The target is a DUF1917 domain-containing protein from Streptomycetaceae.

Target sequence: MPTTPPGKWLWFLPIRALDAGWRLVERAVWDGKLGPGAKVATLGNVFDGDPTRRPVVIFTADCTDEGDVHRVLVALRTLGINDALAYKTDEATALGEYGDRVSLYTSPAGTTKVVRRTPRYAAPA

Starting antibody Fv, with heavy (HC) and light (LC) chains each numbered sequentially: VH: QVQLVQSGAEVKKPGASVKVSCRASGYTFTLYLMHWVRQAPGQGLEWMGWSLDSGSITNYTQKFQGRVTLTTDTSINTAYMELSRLRPDDTAVYYCAREELFFNPNSYDIPWGQGTLVTVSS VL: QSVLTQPPSASGSPGQSVTISCTGTSNDDVNADVVSWYQHHPGKAPKLMIYEGGSRSSGVPDRFSGSKSGNTASLTVSGLQAEDEADYYCNSIDKNGAYVFGGGTKLTVL

Structure prediction before any mutation:
Amino acid sequence: MPTTPPGKWLWFLPIRALDAGWRLVERAVWDGKLGPGAKVATLGNVFDGDPTRRPVVIFTADCTDEGDVHRVLVALRTLGINDALAYKTDEATALGEYGDRVSLYTSPAGTTKVVRRTPRYAAPA
Amino acid sequence: QVQLVQSGAEVKKPGASVKVSCRASGYTFTLYLMHWVRQAPGQGLEWMGWSLDSGSITNYTQKFQGRVTLTTDTSINTAYMELSRLRPDDTAVYYCAREELFFNPNSYDIPWGQGTLVTVSS
Amino acid sequence: QSVLTQPPSASGSPGQSVTISCTGTSNDDVNADVVSWYQHHPGKAPKLMIYEGGSRSSGVPDRFSGSKSGNTASLTVSGLQAEDEADYYCNSIDKNGAYVFGGGTKLTVL
């Protein structure tokens, strides 16, 4: 019985550090500290205009389970991942857009706060 | 403004081990790689490996697999490189270098330690 | 034996420009897009000069610039000064995430 789509936290790293960040996250997934899986973006260009940067992707099972989304964020911060982070559903990623305008949640650098974002689709006055 | 201070020079016999320390001062909260690089007399820089300070994740050049052990004591902000079964051609200056993993488009640097001379001779 | 090839030496007179090349073996084993450049004066620690995409490290004068074309990265030092006399190393990553240094170039200021 499907109920809600999965989502993901996005951690952008310089390419030279990508393998190290991936191994950190991969081990944390294996140890059960994060969500159901992770991947590193090895295909195509990340359309943020910087070819020297790629994301490590950390999945959560249910994008509407804010408690679990927050739990995973706190675990990422415990690993030392202190960047500002964005959380997206798979649909937003499939459109090739990254950033606050298409994020379901964001977390300011160095905080455990999860800020709910409203997708921009109803801007007509 | 991280400064890295390494342990002093050492003289070792073939077959021994050496453990070089690299102590960070300044702010050390950030997620980082501690690199180890050596330079033998008359040679270029040779990357040996890195350790990730948040855990026991390491990556070594195949040449050093099985002989190098990289560890960290986070309570005193100190990384260690231990090289075993020393040979005379391990004579080199050994450096640590600290590369932060976080993205900061406004500044970027990789501070290096001052180097530690290890001499391996009879 | 480095997979990044640099000329062993380069020279120029004060005020001139010198370019040092760093060429990968034309395969997928080394990522030329993420080449960095280090300056090493004997007796001192190496210093990062140029990092990924040609950006200068903090405090590096703008007479140091980096570029790439194909599998070759280049470091250009313009307005050459006596203090620029040093060894210069390029650095990248291989397909396994391991770091690789070029063989180094000794820059002499005539």
């Amino acid at each position: 019985m499907p109920t809600t789509p999965p989502g993901k936290w996005l951690w952008f790293l310089p390419i030279r550090a990508l393998d190290a960040g991936w191994r950190l996250v991969e081990r944390a997934v294996w140890d059960g500290k994060l969500g159901p899986g992770a991947k590193v973006a090895t295909l195509g260009n990340v359309f943020d205009g910087d070819p020297t940067r790629r994301p490590v992707v950390i999945f959560t099972a249910d994008c509407t389970d804010e408690g679990d989304v927050h739990r995973v964020l706190v675990a990422l911060r415990t690993l030392g991942i202190n960047d500002a982070l964005a959380y997206k559903t798979d649909e937003a990623t499939a459109l090739g857009e990254y950033g606050d305008r298409v994020s379901l949640y964001t977390s300011p650098a160095g905080t455990t706060k999860v800020v709910r974002r409203t997708p921009r689709y109803a801007a007509p006055a | 403004q991280v400064q890295l201070v390494q342990s002093g020079a050492e003289v070792k016999k073939p077959g021994a081990s050496v453990k070089v320390s690299c102590r960070a001062s300044g702010y050390t909260f950030t997620l980082y790689l501690m690199h180890w690089v050596r330079q033998a007399p008359g040679q270029g820089l040779e990357w040996m490996g890195w350790s990730l300070d948040s855990g026991s994740i390491t990556n070594y050049t195949q040449k050093f697999q099985g002989r190098v052990t990289l560890t960290t004591d986070t309570s005193i902000n100190t990384a260690y490189m231990e090289l075993s079964r020393l040979r005379p051609d391990d004579t080199a200056v050994y450096y640590c270098a600290r590369e932060e993993l976080f993205f900061n488009p406004n500044s970027y640097d990789i501070p290096w330690g001052q180097g530690t001379l290890v001499t391996v001779s009879s | 034996q480095s997979v990044l090839t640099q000329p062993p030496s380069a020279s120029g007179s004060p005020g001139q420009s010198v370019t040092i090349s760093c060429t990968g073996t034309s395969n997928d084993d080394v990522n030329a897009d993420v080449v960095s450049w280090y300056q090493h004066h004997p007796g001192k620690a190496p210093k990062l000069m140029i990092y990924e995409g040609g950006s200068r490290s903090s405090g590096v004068p703008d007479r140091f610039s980096g570029s790439k074309s194909g599998n070759t990265a280049s470091l250009t030092v313009s307005g050459l000064q006596a203090e620029d006399e040093a060894d210069y190393y390029c650095n990248s990553i291989d397909k396994n995430g391991a770091y690789v240094f070029g063989g180094g170039t000794k820059l002499t200021v005539l």

All structures and binding effects here are computed, not measured, and may be mistaken.

## Mutant 1

What do HC Leu31→Tyr and LC Val34→Ala do, where the leucine touches target Trp11, Leu24 and Gly80 and the valine touches target Ile15? The modelled interaction gets much weaker, with no reliable placement of the antibody. Tyrosine may crowd its hydrophobic patch, or alanine may fall short of Ile15.

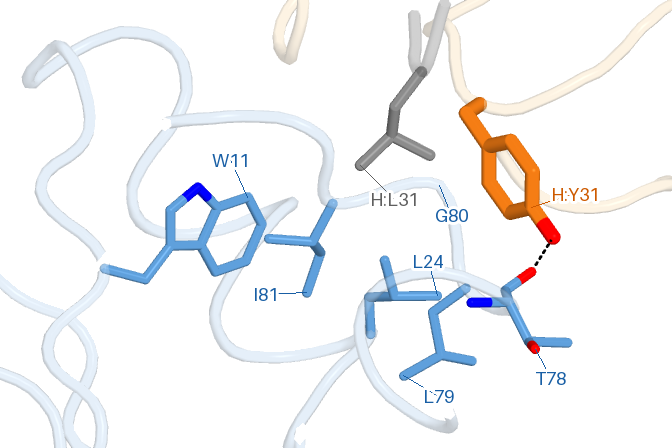
HC Leu31→Tyr by target Trp11, Leu24 and Gly80, with the old side chain gray, the new orange and the target blue. Each close-up shows one of several predicted models, with close polar atoms joined by dashes; some don't hold up in repeat predictions, and the text doesn't count them.

## Mutant 2

HC Leu33 contacts target Ala20, while LC Tyr99 lies against target Arg16 and hydrogen-bonds to its backbone. How do HC Leu33→Pro and LC Tyr99→Asp fare? They are predicted to be strongly deleterious, and the pose is uncertain. Proline could distort the backbone, and aspartate probably lacks tyrosine's reach.

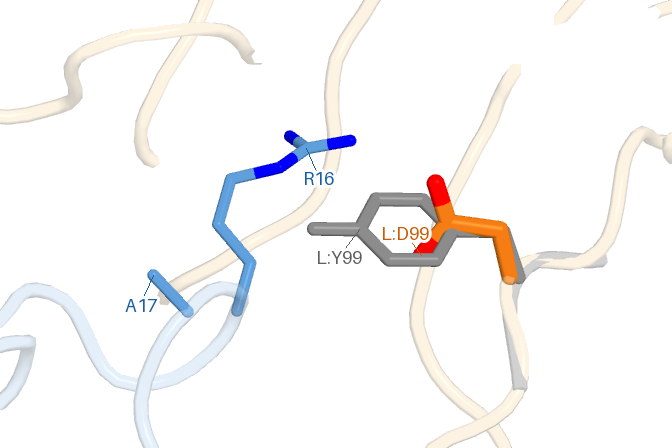
LC Tyr99→Asp by target Arg16 and Ala17, laid onto the reference pose.

## Mutant 3

What about HC Phe29→Tyr and LC Val34→Trp, whose original residues graze target Asn82 and touch target Ile15, respectively? The pair is predicted to be neutral. HC Tyr29 makes no lasting contact, and LC Trp34 still meets Ile15. LC Asp33 gains target Pro51 while LC Ile93 loses Ile15, perhaps an even trade.

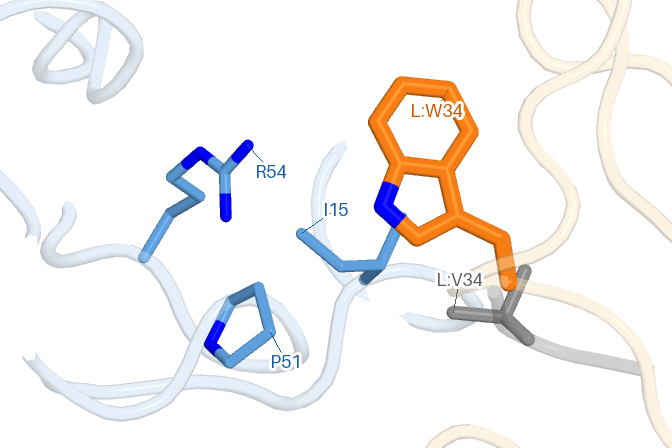
LC Val34→Trp by target Ile15, Pro51 and Arg54.

## Mutant 4

HC Leu31 sits against target Trp11, Leu24 and Gly80, and HC Thr58 has a backbone hydrogen bond to target Arg23. What follows from HC Leu31→Met and HC Thr58→Leu? This mutant ranks far lower. Its binding geometry is unresolved, so contacts cannot explain the drop.

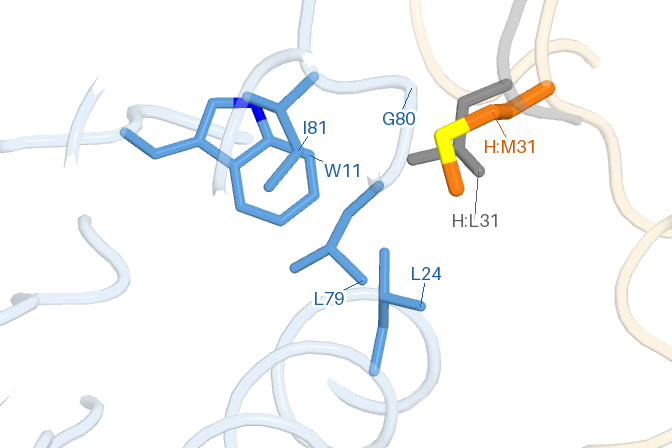
HC Leu31→Met by target Trp11, Leu24 and Gly80.

## Mutant 5

What happens with HC Glu99→Asn and LC Tyr99→Arg, when the glutamate forms a salt bridge with target Arg16 and the tyrosine bonds to that residue's backbone? The swaps are predicted to destabilize the complex severely, leaving no dependable pose. Removing a negative charge and adding a positive one probably disfavors the target's arginine.

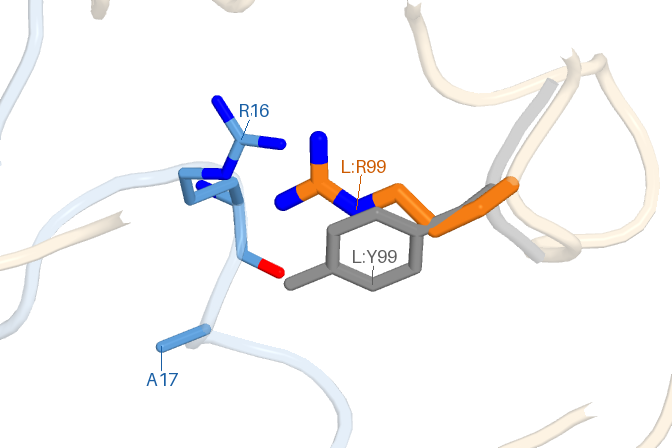
LC Tyr99→Arg by target Arg16 and Ala17, laid onto the reference pose.

## Mutant 6

HC Leu33 touches target Ala20, and HC Phe103 rests on target Arg53. How does the design respond to HC Leu33→Phe and HC Phe103→Tyr? The combination is predicted to be harmful, and its placement is doubtful. A ring may fit poorly beside Ala20, though neither swap is tested alone.

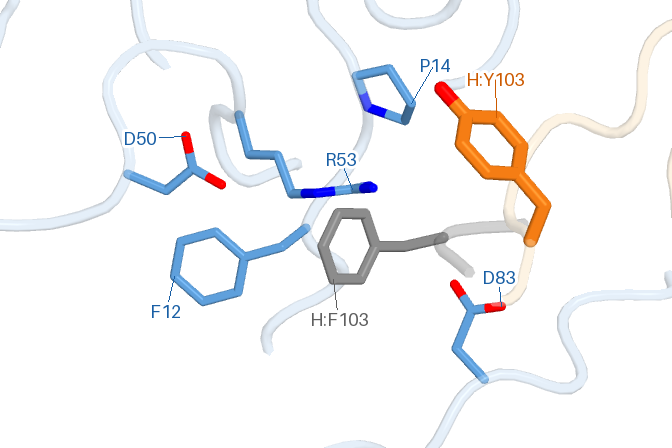
HC Phe103→Tyr by target Pro14, Arg53 and Asp83.

## Mutant 7

What comes of HC Ile57→Leu, at a contact with target Arg23, Leu24 and Arg27, together with LC Ile93→Asp, at a contact with target Ile15 and Arg16? The modelled interaction weakens sharply, and no convincing pose emerges. Burying a charge against hydrophobic Ile15 is a plausible cost.

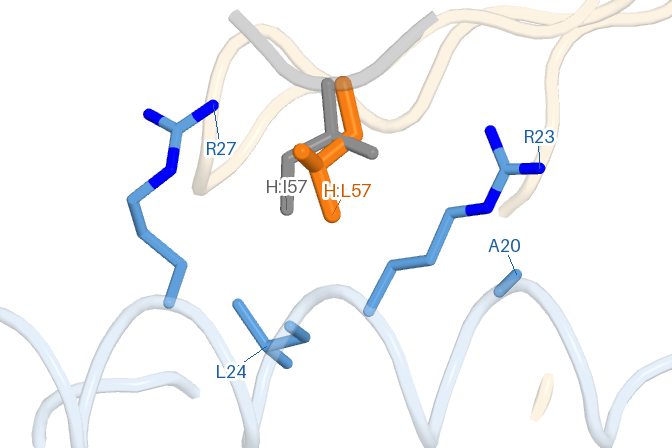
HC Ile57→Leu by target Arg23, Leu24 and Arg27.

## Mutant 8

HC Ile57 spans target Arg23, Leu24 and Arg27, and HC Glu99 pairs with target Arg16. What is the effect of shortening both, with HC Ile57→Val and HC Glu99→Asp? It is predicted to be highly deleterious, with the docking left uncertain. Both keep their chemical character, so reach may matter at either site.

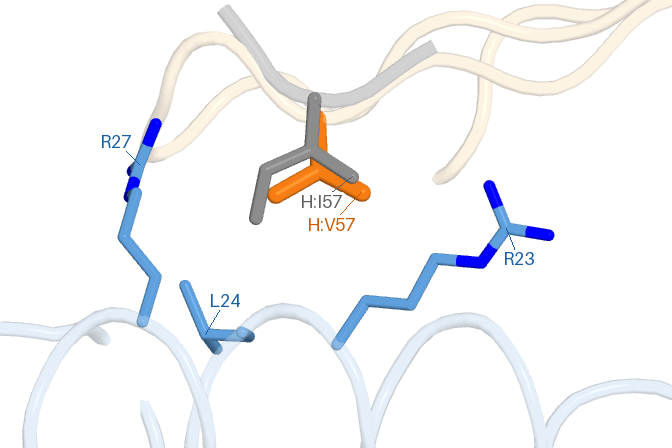
HC Ile57→Val by target Arg23, Leu24 and Arg27, laid onto the reference pose.

## Mutant 9

HC Phe103 leans on target Arg53, while LC Gly97 only brushes target Asp19. Where do HC Phe103→Tyr and LC Gly97→Tyr lead? The mutant ranks far higher, and both swaps enter the reference. HC Tyr103 keeps Arg53, LC Tyr97 covers target Leu18 and Asp19, and HC Leu101 gains target Leu13. The added contact surface may help, but the credit is shared.

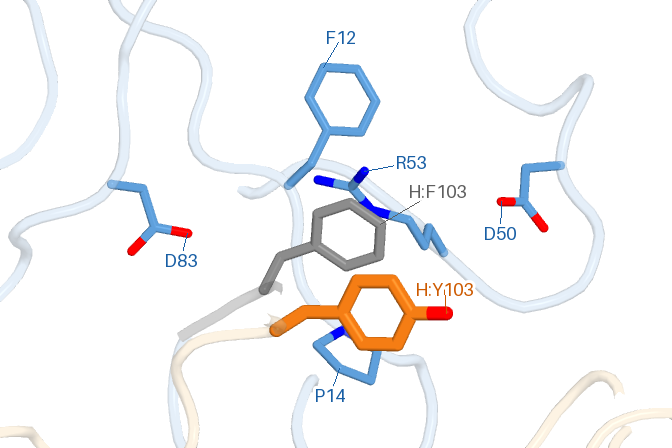
HC Phe103→Tyr by target Pro14, Asp50 and Arg53.

## Mutant 10

How do HC Leu31→Gln and HC Thr58→Glu compare with the updated reference, where the leucine meets target Trp11, Leu24 and Gly80 and the threonine's backbone bonds to target Arg23? They are predicted to be harmless, but bring no gain and are not kept. HC Gln31 loses Trp11 yet hydrogen-bonds to the backbone of target Leu79 and Gly80, and HC Glu58 retains the Arg23 bond. HC Tyr103 adds a hydrogen bond to target Arg53, while HC Leu101 leaves target Leu13. Polar gains may offset lost packing.

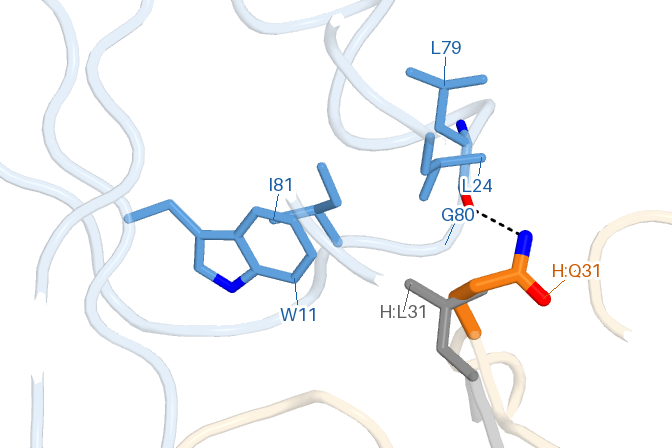
HC Leu31→Gln by target Trp11, Leu79 and Gly80.

## Mutant 11

HC Ile57 contacts target Arg23, Leu24 and Arg27, next to HC Thr58's backbone bond with Arg23. What do HC Ile57→Tyr and HC Thr58→Glu bring? The complex is predicted to be greatly destabilized. HC Glu58 keeps its bond, but HC Tyr57 loses Arg23, HC Ser56 loses its hydrogen bond to Arg27, and HC Leu101 leaves target Leu13. Since mutant 10 tolerates the glutamate, the bulky ring is the likelier cause.

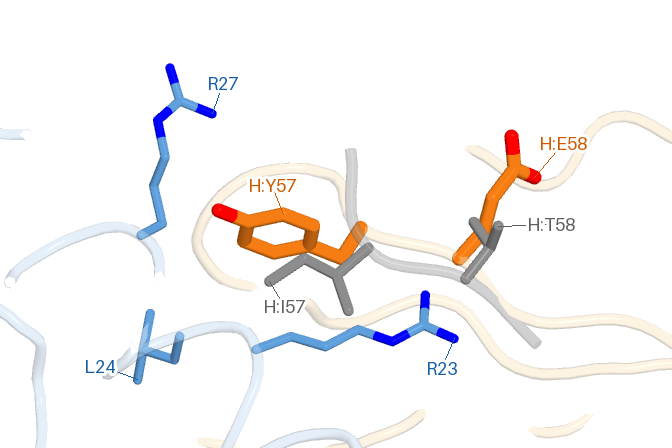
HC Ile57→Tyr and HC Thr58→Glu by target Arg23, Leu24 and Arg27.

## Mutant 12

What if HC Ile57→Leu, again facing target Arg23, Leu24 and Arg27, joins LC Tyr97→Asn, where the ring covers target Leu18 and Asp19? The predicted effect is neutral, so the reference stands. HC Leu57 gives up Arg23, LC Asn97 touches only Asp19, and HC Phe102 gains target Asn82. Neither lost contact seems essential, which also casts suspicion on LC Asp93 in mutant 7.

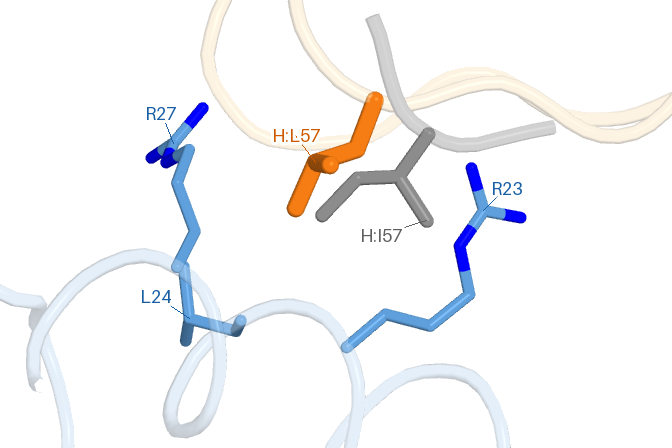
HC Ile57→Leu by target Arg23, Leu24 and Arg27.

## Mutant 13

HC Phe29 now touches target Gly80, and LC Gly53 has no regular partner. How do HC Phe29→Tyr and LC Gly53→Arg perform? The pair is predicted to be beneficial and is carried forward. HC Tyr29 only skims target Asn82, whereas LC Arg53 lies along target Pro51 and Thr52. The long arginine may supply useful packing against that loop, although its effect is not isolated.

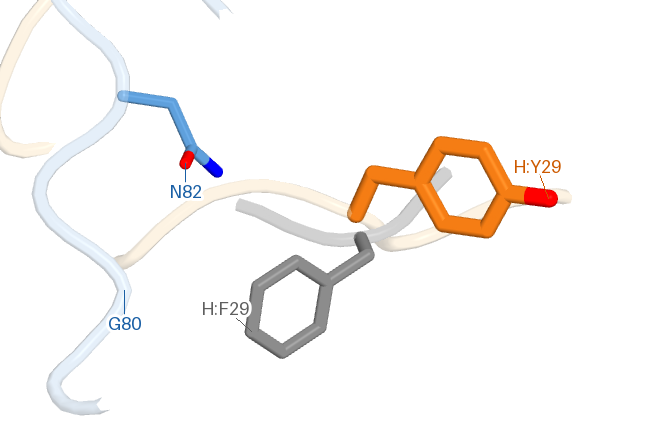
HC Phe29→Tyr by target Gly80 and Asn82.

## Mutant 14

What results from HC Leu101→Thr and LC Ile93→Thr, with the leucine touching target Trp11 and Ala17 and the isoleucine touching target Ile15 and Arg16? The modelled interaction gets weaker. HC Thr101 keeps only Ala17, LC Thr93 keeps only Arg16, and HC Leu33 shifts from target Ala20 to Ala17. Smaller, more polar side chains probably leave Trp11 and Ile15 less well covered.

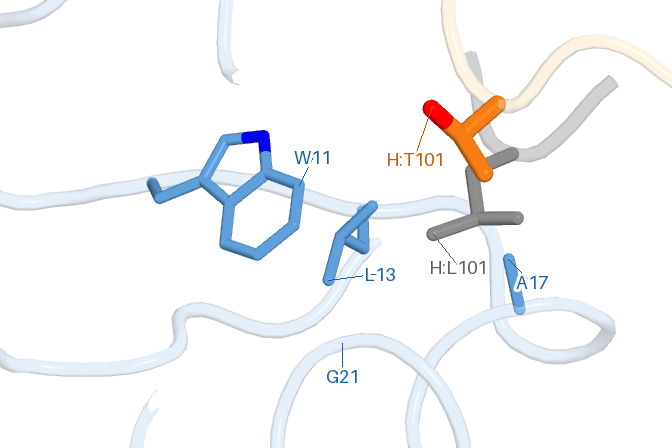
HC Leu101→Thr by target Trp11, Leu13 and Ala17.

## What the predictions favor

Mutant 13 is the best overall, ranking far above the start with a confidently modelled interface. It carries HC Phe29→Tyr, HC Phe103→Tyr, LC Gly53→Arg and LC Gly97→Tyr.

Final sequence: VH: QVQLVQSGAEVKKPGASVKVSCRASGYTYTLYLMHWVRQAPGQGLEWMGWSLDSGSITNYTQKFQGRVTLTTDTSINTAYMELSRLRPDDTAVYYCAREELFYNPNSYDIPWGQGTLVTVSS VL: QSVLTQPPSASGSPGQSVTISCTGTSNDDVNADVVSWYQHHPGKAPKLMIYERGSRSSGVPDRFSGSKSGNTASLTVSGLQAEDEADYYCNSIDKNYAYVFGGGTKLTVL

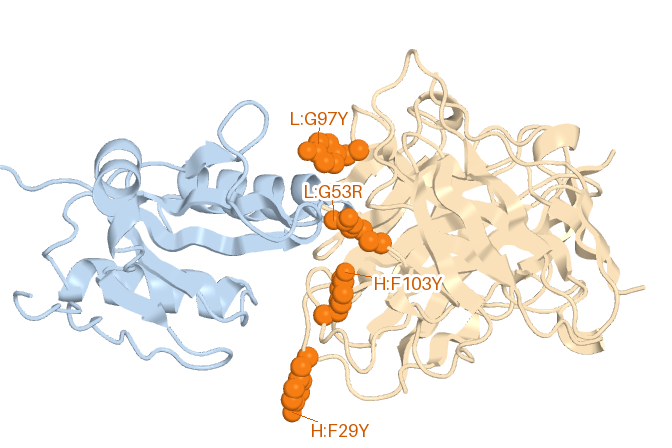
The final complex, with the target pale blue, the binder pale orange and side chains changed from the start as orange spheres.

The predictions favor surrounding target Arg16 with an acidic HC Glu99 and an aromatic, hydrogen-bonding LC Tyr99. They favor hydrophobic cover for target Ile15 from LC Ile93 and Val34, for target Trp11 from HC Leu101, and for target Ala20 from HC Leu33. Target Leu24 and Arg27 suit isoleucine or leucine at HC 57, and HC 31 accepts leucine or glutamine.

Side chains in place of glycine at LC 53 and 97 extend the interface toward target Pro51 and Asp19, while HC Tyr103 lies against target Arg53.

Because all swaps come in pairs, the cautions are tentative: avoid shortening or neutralizing HC Glu99, putting a charge at LC 99, making LC 93 or HC 101 polar, and placing rings at HC 31, 33 or 57.